# Side-chain replacements in a minibinder against a Leptospira VapC toxin

Target sequence: MIKTIIDTGPIVAFFDESDNYCLQVRSFLKNFKGRLFTSLAVVTEVSYLLSDNKRIQKAFIEWINNNAISILNQDNEHFTSILYFMDKYSDRPMDFADASLMTLSDVYEINNIFTLDSDFRFYKSKKGKSLKIINENMIKD

Starting binder sequence: MSEAERILEEMLRVIAEEGIEQANEPVGLFLQSPDASDEEADELASAYRAAVNDGDPEGEERLRRLLRRLRRRR

A model of the two together, with the target as the first chain:
Amino acid sequence: MIKTIIDTGPIVAFFDESDNYCLQVRSFLKNFKGRLFTSLAVVTEVSYLLSDNKRIQKAFIEWINNNAISILNQDNEHFTSILYFMDKYSDRPMDFADASLMTLSDVYEINNIFTLDSDFRFYKSKKGKSLKIINENMIKD
Amino acid sequence: MSEAERILEEMLRVIAEEGIEQANEPVGLFLQSPDASDEEADELASAYRAAVNDGDPEGEERLRRLLRRLRRRR
């Protein structure tokens, strides 16, 4: 069973038919046989980005309620790591949600990510390893 | 065939072939579909949650009956 962290971009694309990645993300998730994990920071960000359409926002919240994505806990002690990542990648910059995912990757030892953000190619864990982007073919440079 | 009908067919196929827990993706699509009424979306969300999260041994069969009824309305 593949454990994979999912970022904001793929979730928004799944729910927003106008997103350029909508069809690719829906196709990927249709065939995905692992478990998806994320942070509450990502859930908050997705909810905000979908707030213009209450029906879609409700659908997303119900999807979470149905356990489609497991929300990994973050405690106060995780914020040392979040600050570490935000400081290390301040020139990008890495936002709070991305740093929360890097922290979860370290804490829970989940090394796969589903993301549409090419910056994840360059982010390294505290152990010096890059996350494996399981949808690499969707990200063009 | 309507988009909601395609989604309902996919849910039935996934439940039968892959297991109810694998239906999260088509459930998400139905909940946001403009072709589904708010009442239909609420009904499906509740039935799926009961079948997957609450461990009701008859929950999956009730979900299948609901899915077939919703499809028939199309």

The target was a VapC family toxin from a Leptospira type II toxin-antitoxin system. Its largely helical site combined hydrophobic residues (Phe14, Phe15, Ile56, Ala59, Trp63), charged residues (Arg26, Lys30, Lys33, Arg55, Lys58, Glu62) and the polar stretch Asn65 to Asn67. The 74-residue binder met it mainly through helices 2 and 3.

None of these binders was made or assayed, and all structures and effects on binding are computed predictions. Each design was compared with the parent sequence, the best one up to that point.

## L29V

L29V ranked lower than the parent sequence. Binder Leu29, in helix 2, had rested against target Phe14 and Arg26, whereas the valine design had no reliable placement. Valine is shorter and less favorable in helices, and either property may have mattered.

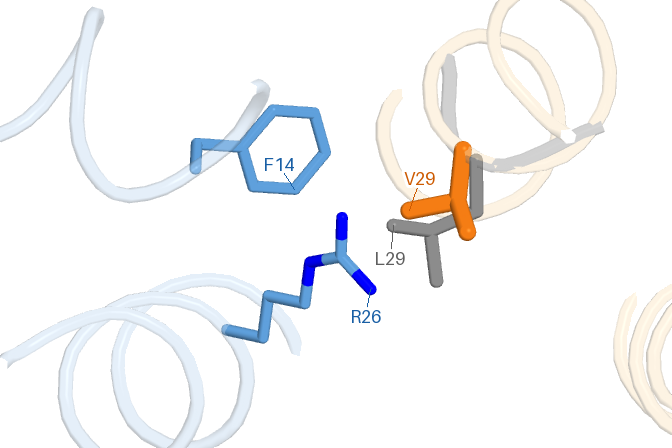
L29V is overlaid on the earlier pose beside target Phe14 and Arg26, with the old side chain gray, the new one orange and target residues blue. Here and below, any dashes link polar atoms that lie close in one sampled model; only those that persist from model to model count as bonds in the text.

## A36L

A36L gave a lower-ranking design. Binder Ala36, in the loop after helix 2, had hydrogen-bonded through its backbone to target Arg55. With leucine the binding mode was uncertain, perhaps because the added bulk disturbed the loop.

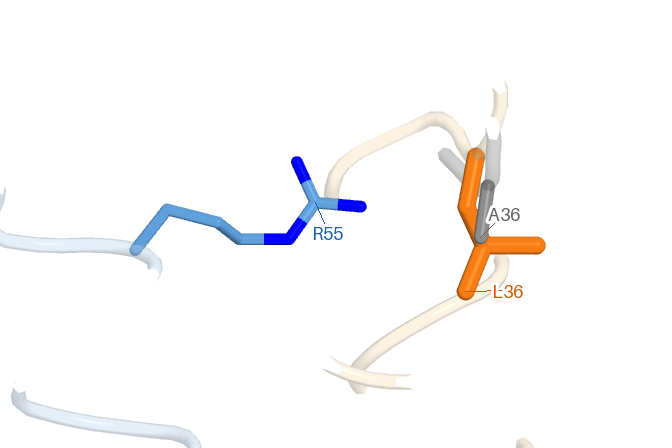
A36L is shown with target Arg55.

## E10Q + E25Q

Together, E10Q + E25Q lowered the ranking. Binder Glu10 (helix 1) had formed a salt bridge with target Lys30, and Glu25 (helix 2) had lain against target Phe14, Leu29 and Lys30. No dependable complex was predicted. Removing negative charge near the lysine was a plausible cause, but neither replacement was examined alone.

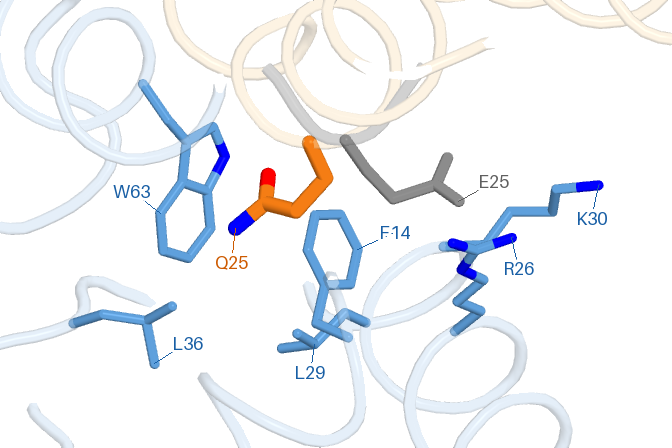
E25Q is shown among target residues including Phe14, Leu29 and Lys30.

## A41M

A41M ranked about level with the parent sequence, which was retained. In helix 3, binder Ala41 had only grazed target Arg55, while methionine lay along both Arg55 and Lys58. Binder Leu31 gained contact with target Trp63 but lost its backbone bond to Arg55, and binder Gln32 gained hydrogen bonds to target Phe14 and Arg26. These shifts brought no clear net benefit.

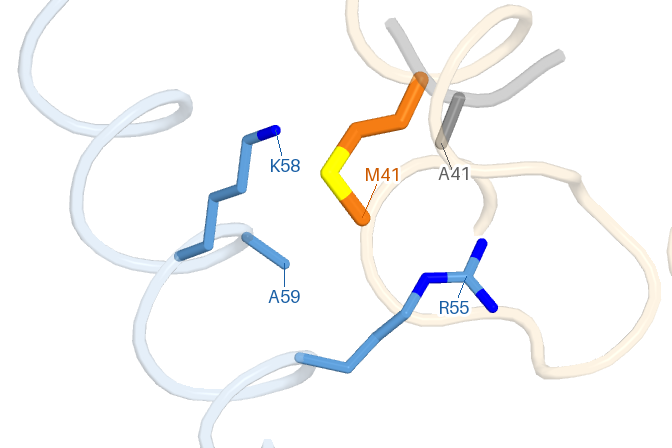
A41M is shown with target Arg55, Lys58 and Ala59.

## R49D

The ranking fell with R49D. Binder Arg49, in helix 3, had paired with target Glu62 and touched Asn65. The aspartate design could not be positioned with confidence, possibly because it brought a negative charge toward Glu62.

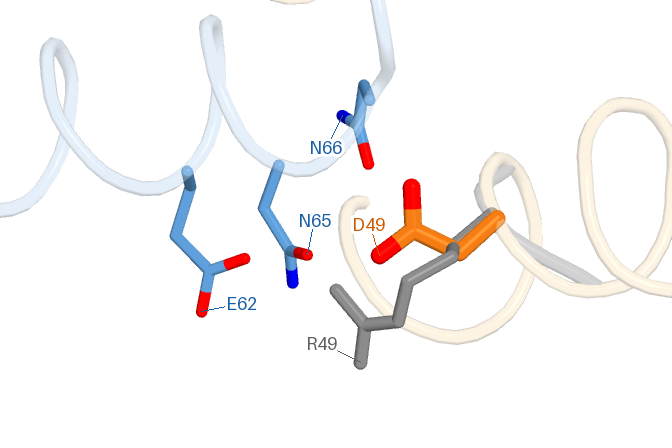
R49D is overlaid on the earlier pose beside target Glu62, Asn65 and Asn66.

## A51L

A51L ranked far higher and became the parent sequence. Neither alanine nor leucine at this helix 3 position touched the target consistently. Elsewhere, binder Leu31 gained target Trp63 and lost its backbone bond to Arg55, binder Gln32 bonded to target Arg26, and binder Ala45 left target Glu62. Similar shifts had accompanied A41M, so the contacts did not explain the gain. Leucine may have improved packing within the binder.

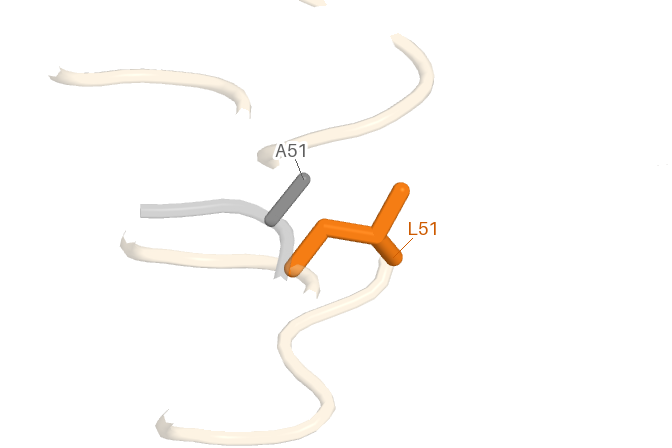
A51L is shown with no target residue near enough to draw.

## R49Q + V52N

R49Q + V52N left the ranking essentially unchanged and was not adopted. Binder Gln49 gave up arginine's salt bridge to target Glu62 and hydrogen bond to Asn66, keeping only faint contacts. Binder Asn52, replacing a valine that had brushed target Asn66 and Asn67, bonded to the Asn66 backbone. One change may have offset the other.

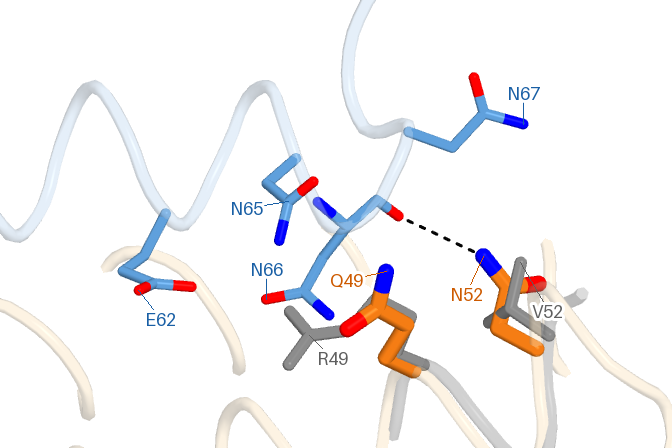
R49Q + V52N is shown with target Glu62, Asn65, Asn66 and Asn67.

## Q22P + L31I

The Q22P + L31I design ranked far lower. In helix 2, binder Gln22 had contacted target Lys33, and Leu31 had sat against target Ala59, Glu62 and Trp63. The new design lacked a credible placement. Proline can disrupt a helix and isoleucine branches closer to the backbone than leucine, so either could have been responsible.

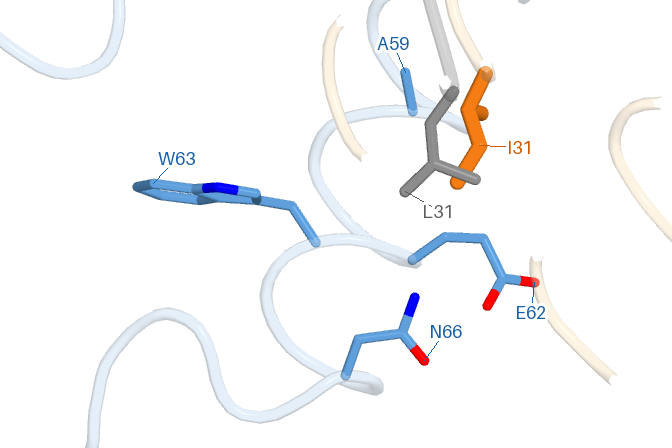
L31I is shown with target Ala59, Glu62, Trp63 and Asn66.

## N53R

N53R ranked higher and was carried forward. Binder Asn53, in helix 3, had scarcely reached target Asn65 and Asn67. Arginine hydrogen-bonded to both, including the Asn65 backbone. Its length and multiple donor groups probably suited this polar edge.

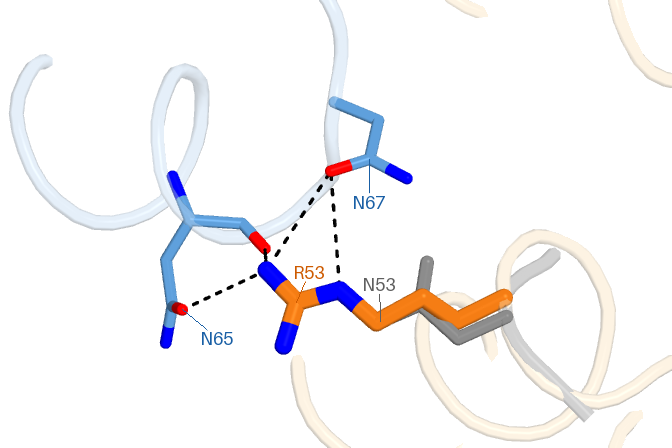
N53R is shown with target Asn65 and Asn67.

## Q32M

Q32M raised the ranking and joined the parent sequence. Binder Gln32, in helix 2, had touched target Phe15 and hydrogen-bonded to Arg26. Methionine lost that bond but nestled against Phe14, Phe15 and Ile56, suggesting that this hydrophobic patch favored a flexible nonpolar chain.

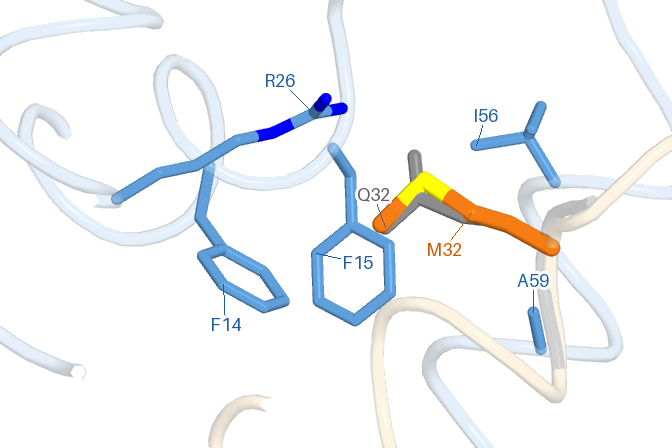
Q32M is shown with target Phe14, Phe15, Arg26, Ile56 and Ala59.

## M32W

With M32W, the design ranked far lower. Binder Trp32 kept methionine's contacts with target Phe15 and Ile56 but exchanged Phe14 for Glu17 and Arg26. The rigid ring apparently fitted the patch poorly and extended toward charged neighbors.

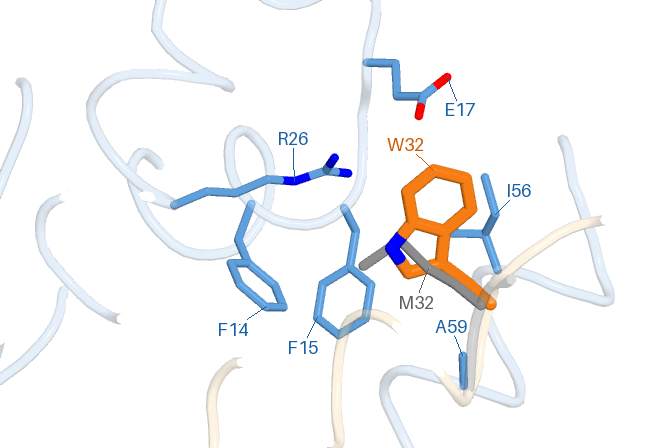
M32W is shown with target residues including Phe14, Phe15, Glu17, Arg26 and Ile56.

## R49W

R49W dropped the design far below the parent sequence. Binder Trp49 still touched target Asn65 but lacked arginine's bonds to Glu62 and Asn66. Binder Arg53 also lost hydrogen bonds to target Asn65 and Asn67, so the bulky ring probably disturbed the surrounding polar network.

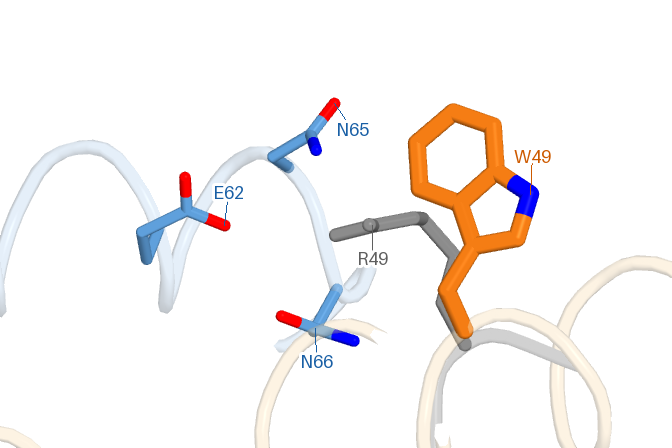
R49W is shown with target Glu62, Asn65 and Asn66.

## L31N

L31N ranked much lower. Of leucine's target partners, Ala59, Glu62 and Trp63, binder Asn31 kept only Ala59. Despite new contacts elsewhere, binder Asp38 lost its salt bridge to target Arg55, and binder Ala45 its backbone bond to target Asn66. A small polar group seemed a poor substitute for leucine's nonpolar surface.

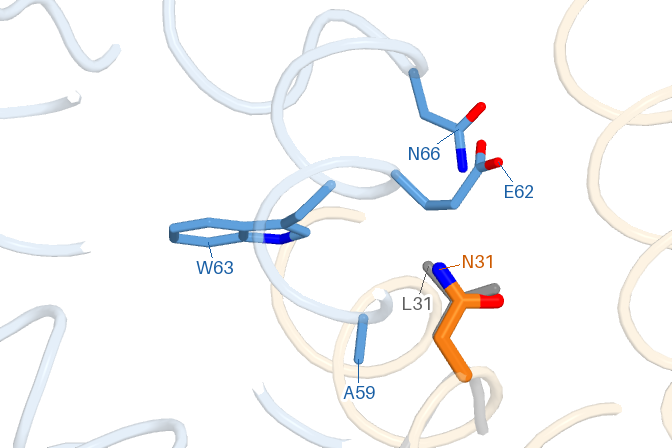
L31N is shown with target Ala59, Glu62, Trp63 and Asn66.

## L31Y

A far lower ranking followed L31Y. No trustworthy arrangement on the target was found for this design. The space that binder Leu31 had filled between target Ala59, Glu62 and Trp63 may have been too tight for tyrosine.

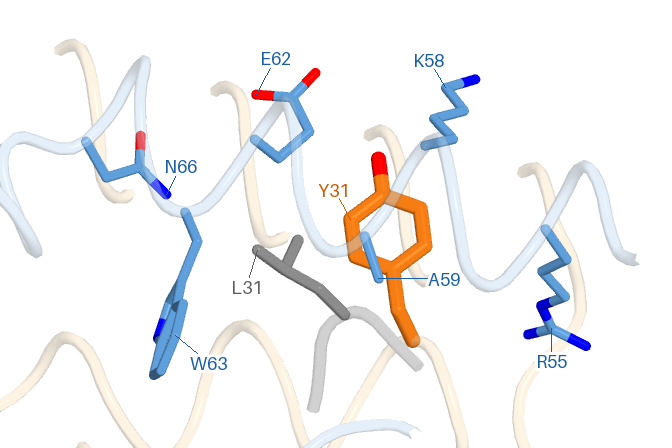
L31Y is shown with target residues including Ala59, Glu62 and Trp63.

## M32Y

M32Y placed the design below the parent sequence. Like tryptophan, binder Tyr32 touched target Phe15, Glu17, Arg26 and Ile56 and lost Phe14. It also made a backbone hydrogen bond to target Arg55, which may have made the decline milder.

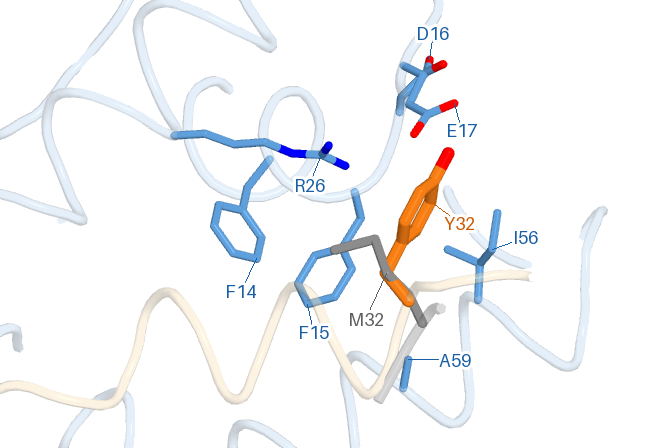
M32Y is shown with target residues including Phe14, Phe15, Glu17, Arg26 and Ile56.

## E18K + L29F

E18K + L29F ranked far lower. Binder Glu18, in helix 1, had formed a salt bridge with target Lys33, and binder Leu29 had contacted target Phe14 and Arg26. The resulting complex was too uncertain to interpret. Charge repulsion, crowding by the ring or both could have contributed.

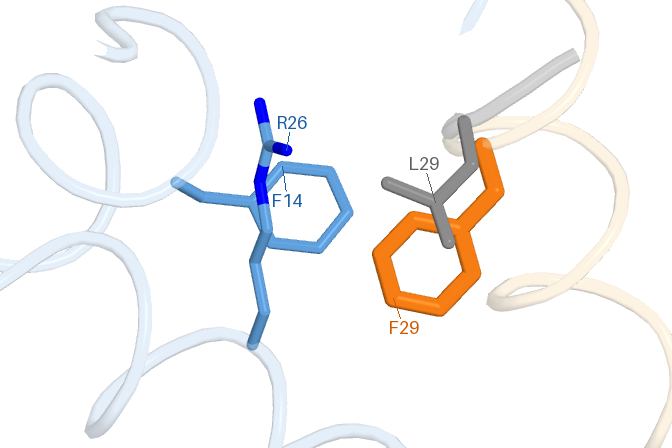
L29F is shown with target Phe14 and Arg26.

## N24Q + A41R

N24Q + A41R ranked higher, and both replacements were kept. In helix 2, binder Gln24 preserved asparagine's backbone bond to target Trp63 and contact with Ala68, but bonded to the backbone of Asn66 instead of Ala68. Binder Arg41 lay against target Arg55 despite their like charges.

Arg55 lost its bonds to binder Ser33, Ala36 and Asp38, while gaining a bond to the Met32 backbone and contact with Pro34. Binder Gln22 also bonded to the backbone of target Phe32. The benefit could not be assigned to either replacement alone.

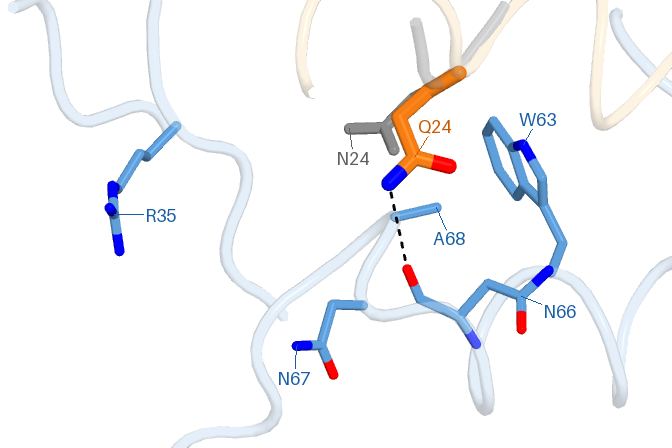
N24Q is shown with target residues including Trp63, Asn66 and Ala68.

## The final design

The best design carried N24Q + Q32M + A41R + A51L + N53R. It ranked far higher than the starting binder, and its interface was predicted with confidence.

Final binder sequence: MSEAERILEEMLRVIAEEGIEQAQEPVGLFLMSPDASDEERDELASAYRALVRDGDPEGEERLRRLLRRLRRRR

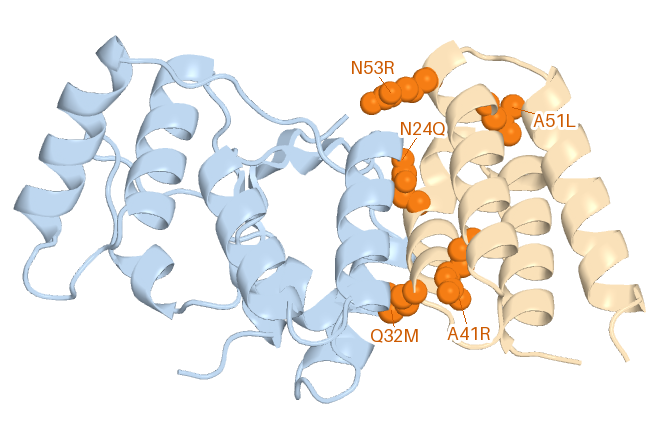
The final complex is shown with the target pale blue, the binder pale orange and the side chains that differ from the start as orange spheres.

## What the predictions favored

In helix 2, the predictions favored medium-sized nonpolar side chains: binder Leu29 against target Phe14 and Arg26, Leu31 against target Ala59 and Trp63, and Met32 against target Phe14, Phe15 and Ile56. They disfavored valine at binder position 29, asparagine or tyrosine at 31, aromatic rings at 32 and leucine at loop position 36.

In helix 3, they favored long hydrogen-bond donors, with binder Arg49 and Arg53 facing target Glu62 and Asn65 to Asn67. Aspartate and tryptophan were disfavored at position 49, although glutamine was tolerated alongside Asn52. Binder Leu51 was strongly favored without steady target contact.

Evidence from paired replacements was less direct. It supported combining binder Gln24 with Arg41, avoiding proline at position 22, and keeping binder Glu10, Glu18 and Glu25 as acidic residues facing target Lys30 and Lys33.